Sequence changes in a minibinder against an FMN-binding protein

The target was an FMN-binding protein from Actinomycetes.

Target sequence: MTRTVKGSVVQTQFGPVQVQVTLNGNKITTIKALQTPQGGRSSWINKQAVPYLVQQTLTAQSAAIQGVGGATYTTEGWITSLQSALSK

Starting binder sequence: EEEYFLIFEFRKSPNSPPLIFIVAVEPDDPPEIVRRLNRIRNNPDPEEVIADIRRVFEERGEEDELELPPGYILYLSSTIRRRVQ

Modelled complex:
Amino acid sequence: MTRTVKGSVVQTQFGPVQVQVTLNGNKITTIKALQTPQGGRSSWINKQAVPYLVQQTLTAQSAAIQGVGGATYTTEGWITSLQSALSK
Amino acid sequence: EEEYFLIFEFRKSPNSPPLIFIVAVEPDDPPEIVRRLNRIRNNPDPEEVIADIRRVFEERGEEDELELPPGYILYLSSTIRRRVQ
């Protein structure tokens, strides 16, 4: 059964982070960023970091990912929002 | 003036999952930061590269929880350029 779940909106120093996951049974088939921190350096870094976070999530099939150095707040928000989505 | 990212992939072996580090460089960064980042691009020593990356984050007042576990080597560095007006 396929379901799509939004994670919590996680407030960070640079703005909100929120993910949305699509699951088929227990398998994560898709994850995307609904919100990422905005403004200046943050928005540009997030554009580069999100593809890596997506790949890490799909490989790990969990919120237990390495993250992206240099995008620490986005990584932390991603993990927290993903944990929220997976608990629903 | 150019805006670019340095992307570093560190691995324990060619087939292992990488540790990814992204460092943004902007046209208005202080010259000492730009010089440090240019040294990083050409430095094969993973410990020196990580130390320089950490120092850049500290000088910018950014999060610096970067760590490189033992046995990782610099596998790939890439530059993604973006022209800024």

Every structure and binding outcome described here was predicted by computation rather than measured.

Scoring of Glu65Lys placed its predicted binding level with the starting design, which remained the reference (the best design so far). In a binder loop, Glu65 had sat near the like charge of target Glu76, whereas lysine only grazed target Thr72. Binder Ala24 also lost contact with target Ile45. Removing a repulsion can help, but this one may have cost little.

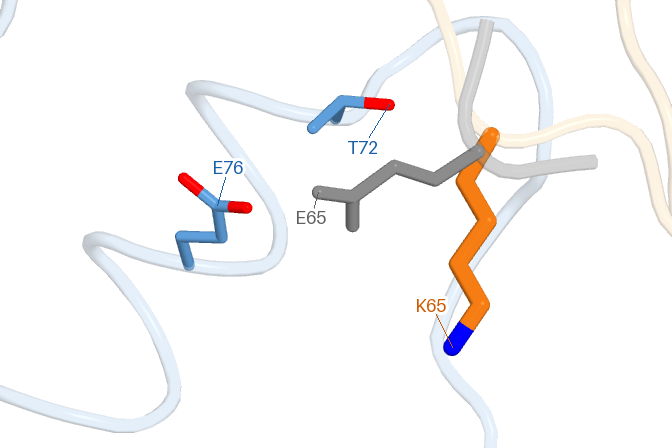
Glu65Lys is shown with target Thr72 and Glu76, with the old side chain in gray, the new one in orange and target residues in blue. In every panel, a dashed line is a polar contact in that particular model; only those that persist from model to model count as bonds in the text.

Engineered into the reference, Ile20Phe and Asp29Tyr loosened predicted binding and were dropped. Ile20, in the binder's second strand, had rested against target Tyr52 and made a backbone hydrogen bond with target Gly69. Asp29, in a loop, had formed a salt bridge with target Arg41. The variant could not be placed reliably on the target, so crowding by phenylalanine and loss of the charge pair were only possible explanations.

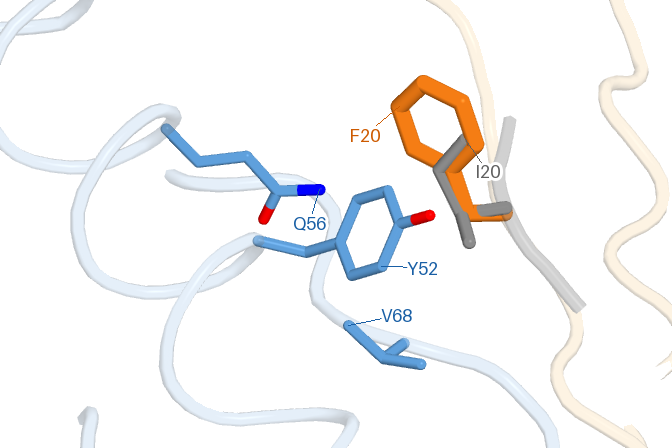
Ile20Phe is shown with target Tyr52, Gln56 and Val68.

The Ala24Asp and Arg60Asp pair seemed to hurt predicted binding and was discarded. Ala24, in the second strand, had nestled against target Arg41 and Ile45, while Arg60, in the second helix, had touched that arginine despite their shared charge. Again no dependable binding arrangement emerged. Acids near an arginine look attractive, but burying one beside Ile45 may have been costly.

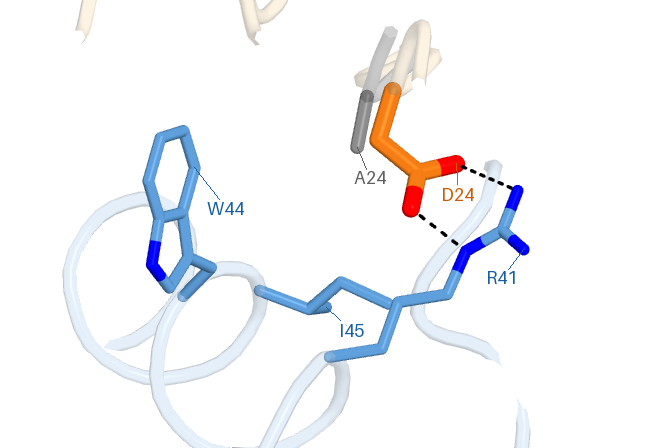
Ala24Asp is shown with target Arg41, Trp44 and Ile45.

Together, Glu3Met and Phe5Val enhanced predicted affinity, giving a new reference. Both lay in the binder's first strand. Methionine retained glutamate's contact with target Trp44, plausibly offering the ring a better nonpolar partner. Valine kept phenylalanine's contacts with target Trp44 and Gln48 but no longer reached Ile45. Neither replacement could be credited alone.

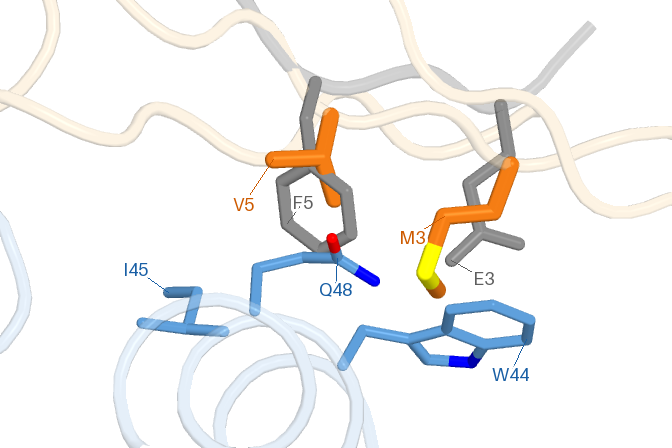
Phe5Val and Glu3Met are shown with target Trp44, Ile45 and Gln48.

The variant with Val5Phe and Asp64Ser was judged worse in predicted binding, and the reference stood. Phenylalanine regained contact with target Ile45. In the reference, however, the binder's loop residue Asp64 had touched target Gly69 and hydrogen-bonded to Thr72 and the Gly70 backbone, whereas serine merely brushed Thr72. Losing those bonds was a plausible cause, although the returning phenylalanine could also have contributed.

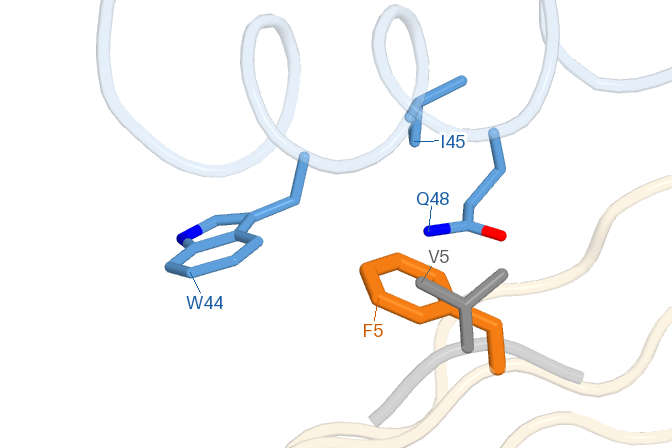
Val5Phe is shown with target Trp44, Ile45 and Gln48.

Scoring of Glu26Asp put its predicted binding about even with the reference, so it was not adopted. The shorter acid in this binder loop kept the salt bridge to target Arg41 but gave up packing against it, and binder Asp64 slipped off target Gly69. Charge seemed to matter more here than reach.

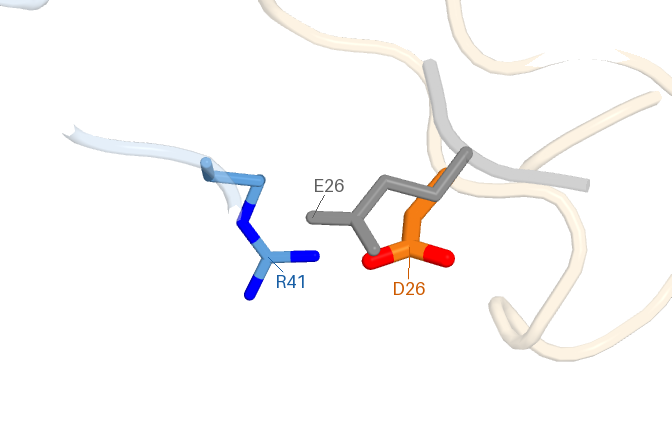
Glu26Asp is shown with target Arg41.

Introduced together, Leu19Met and Leu66Phe roughly preserved predicted binding, leaving the reference unchanged. Leu19, in the second strand, had leaned on target Gln66, which methionine hardly reached. Leu66, in a loop, had touched target Val68 and Gly69, while phenylalanine found no lasting partner. Binder Asp64 again left target Gly69. These contacts appeared dispensable.

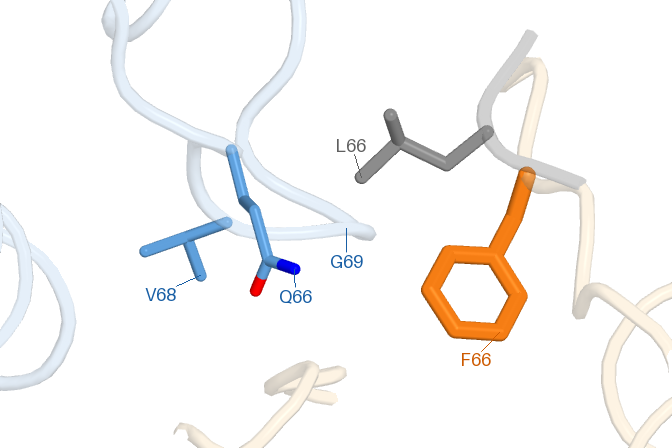
Leu66Phe is shown with target Gln66, Val68 and Gly69.

The Arg82Tyr change seemed to help predicted binding and joined the reference. In the binder's third strand, arginine had lain against target Trp44. Tyrosine kept that contact and added a hydrogen bond to target Gln48. A ring tipped with a hydroxyl probably suited this spot because it could serve an aromatic and a polar neighbor at once.

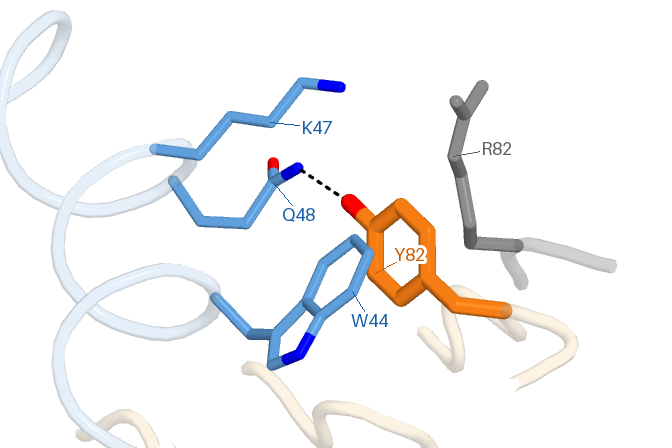
Arg82Tyr is shown with target Trp44, Lys47 and Gln48.

The Phe21His and Arg60Trp replacements raised predicted affinity, and both were carried forward. Histidine, in the second strand, touched target Gly69 as phenylalanine had. Tryptophan scarcely met target Arg41 but removed the positive charge beside it. Binder Ala24 gained a backbone hydrogen bond to that arginine, Glu62 packed against it, and Glu63 reached target Phe14. Meanwhile, binder Glu26 lost its bond to the arginine's backbone, and Phe57 and Leu66 drew back from target Gly70 and Gly69, respectively. Relief of repulsion may have helped, but neither replacement was tested alone.

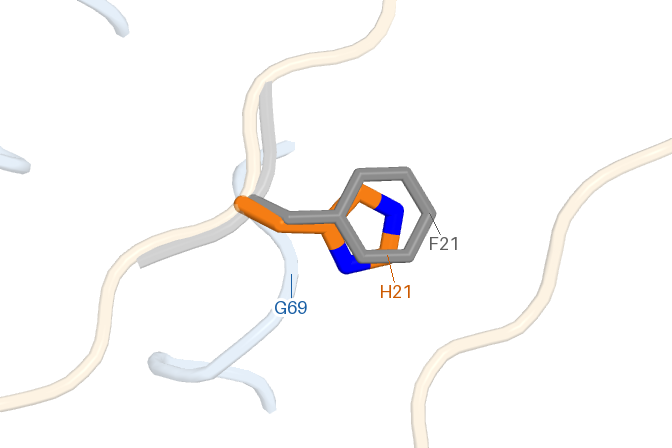
Phe21His is shown with target Gly69.

The Glu63Val variant was predicted to bind worse and was set aside. From its binder loop, glutamate had packed against target Phe14, Ala71 and Tyr73 and hydrogen-bonded to the backbone of Thr72 and Tyr73. Valine, short and unable to accept side-chain hydrogen bonds, held none of these contacts. Binder Glu62 also stopped packing against target Arg41, suggesting that Glu63 had anchored the loop.

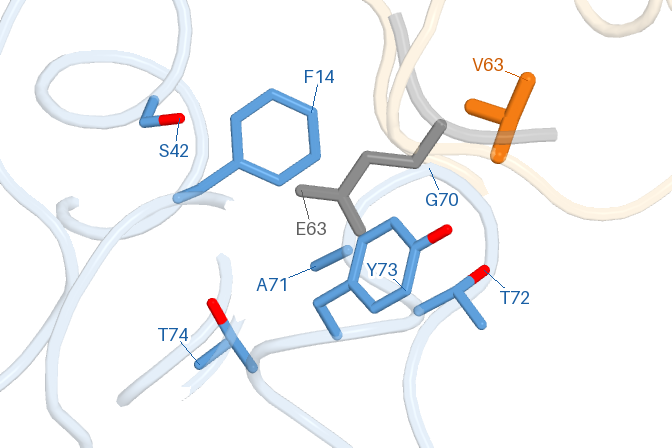
Glu63Val is shown with target Phe14, Ala71, Thr72 and Tyr73, among others.

Scoring of Ile22Leu with Ala24Ile placed predicted binding far below the reference, which was retained. In the second strand, Ile22 had fitted among target Ile45, Gln48, Ala49, Tyr52 and Val68. Leucine kept the backbone hydrogen bond to target Gly69 but lost Ile45 and Tyr52. Isoleucine at 24 reached target Trp44 but lost alanine's backbone bond to Arg41. Binder Val5 and Ile7 also parted from target Trp44 and Gln48, respectively. Altered branching at 22, extra bulk at 24, or both may have unseated the strands.

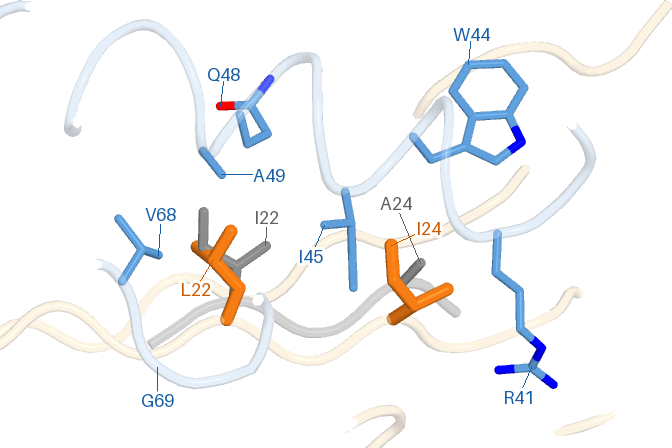
Ile22Leu and Ala24Ile are shown with target Arg41, Trp44, Ile45, Gln48, Ala49, Val68 and Gly69.

Built into the reference, Glu63Tyr weakened predicted binding and was not kept. Like valine, tyrosine sustained none of glutamate's target contacts. Binder Glu26 regained its bond to the backbone of target Arg41, but Glu62 lost its packing on that residue and Val84 left target Trp44. Since a small and a large replacement both fell short, the site seemed to need the carboxylate's hydrogen bonds more than bulk.

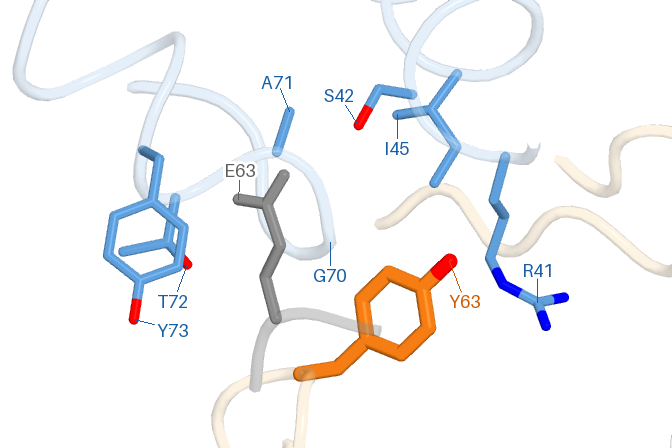
Glu63Tyr is shown with target Arg41, Ala71, Thr72 and Tyr73, among others.

The Glu26Leu change appeared to hurt predicted binding, so glutamate stayed. By now glutamate only skimmed target Arg41, whereas leucine packed against it, and binder Val84 lost target Trp44. Given that aspartate had been tolerated, a negative charge near the arginine may have been worth more than closer packing.

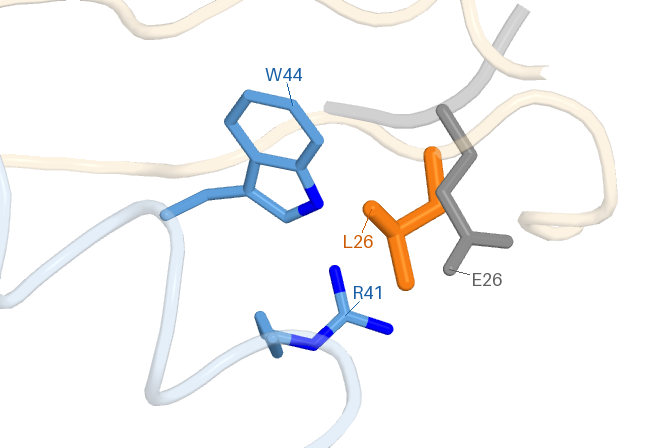
Glu26Leu is shown with target Arg41 and Trp44.

The Phe57Gly replacement reduced predicted affinity and was rejected. Phenylalanine, in the second helix, had only just reached target Gly70, and glycine made no stable contact. Yet binder Glu62 lost its packing on target Arg41, and Glu63 lost target Phe14 and Ala71. The ring may have supported that loop from behind, and glycine also tends to destabilize helices.

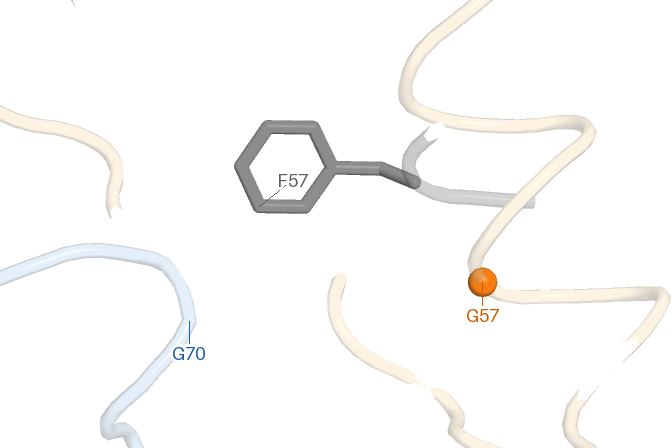
Phe57Gly is shown with target Gly70.

The Glu1Gly variant was judged better in predicted binding and became the reference. Neither residue, at the start of the first strand, touched the target consistently, so the contacts did not explain the gain.

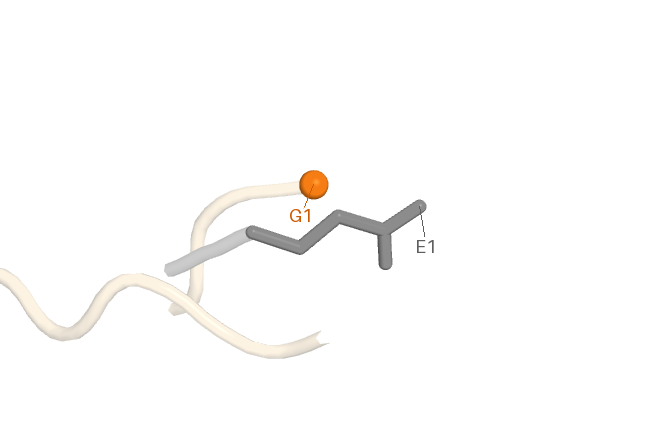
Glu1Gly is shown, with no target residue near enough to be drawn.

Scoring of Pro46Ala put its predicted binding below the reference, and proline stayed. Neither residue at this position in the second helix held a target contact. Binder Glu26 and Asp29 gained interactions with target Arg41, but Glu62 lost its packing there and Glu63 lost target Phe14 and Tyr73. Proline's rigidity may have helped position the helix and the following loop.

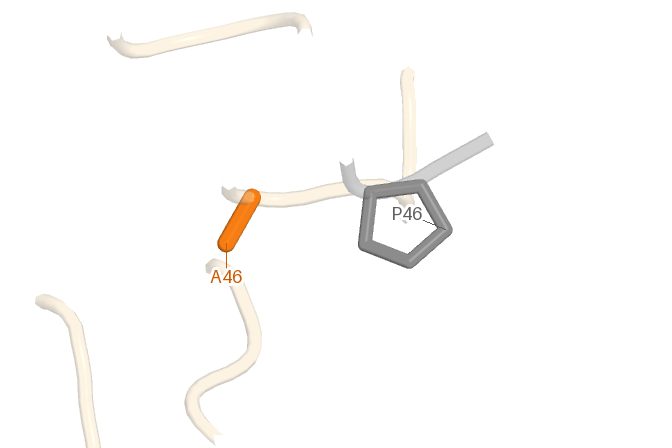
Pro46Ala is shown with the old binder laid onto the new pose and no target residue near enough to be drawn.

The best design carried Glu1Gly, Glu3Met, Phe5Val, Phe21His, Arg60Trp and Arg82Tyr. It was predicted to bind far better than the starting design, with a confidently modelled interface.

Final binder sequence: GEMYVLIFEFRKSPNSPPLIHIVAVEPDDPPEIVRRLNRIRNNPDPEEVIADIRRVFEEWGEEDELELPPGYILYLSSTIRYRVQ

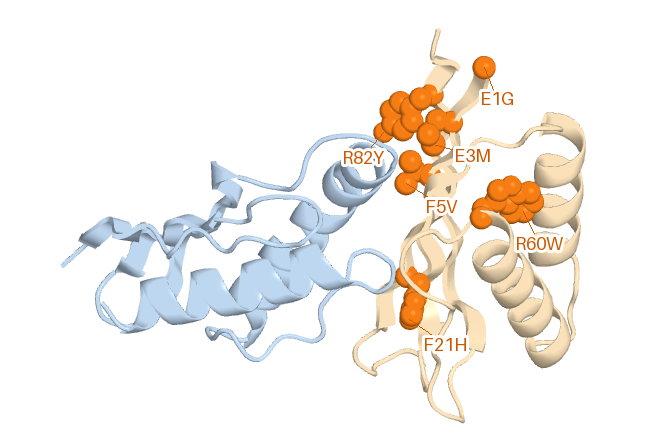
The final complex is shown with the target in pale blue, the binder in pale orange and side chains that differ from the start as orange spheres.

Overall, the predictions favored nonpolar cover for target Trp44, supplied by binder Met3, Val5, Tyr82 and Val84, with Tyr82 also hydrogen-bonding to target Gln48. They favored a closely fitted second strand, with Ile20 and Ile22 bonding to the Gly69 backbone of the target, Ile22 filling the patch between target Ile45 and Tyr52, and a small Ala24. Changes at binder positions 20, 22 and 24 all fared worse, though only ever in pairs.

The predictions also favored acids at binder positions 26 and 62 near target Arg41, probably without a positive charge at 60, and the hydrogen-bonding acids Glu63 and Asp64 against target Gly70 to Tyr73. They disfavored trading those at 26 and 63 for greasier side chains, or removing Phe57 or Pro46, which seemed to support the interface while making little or no contact themselves.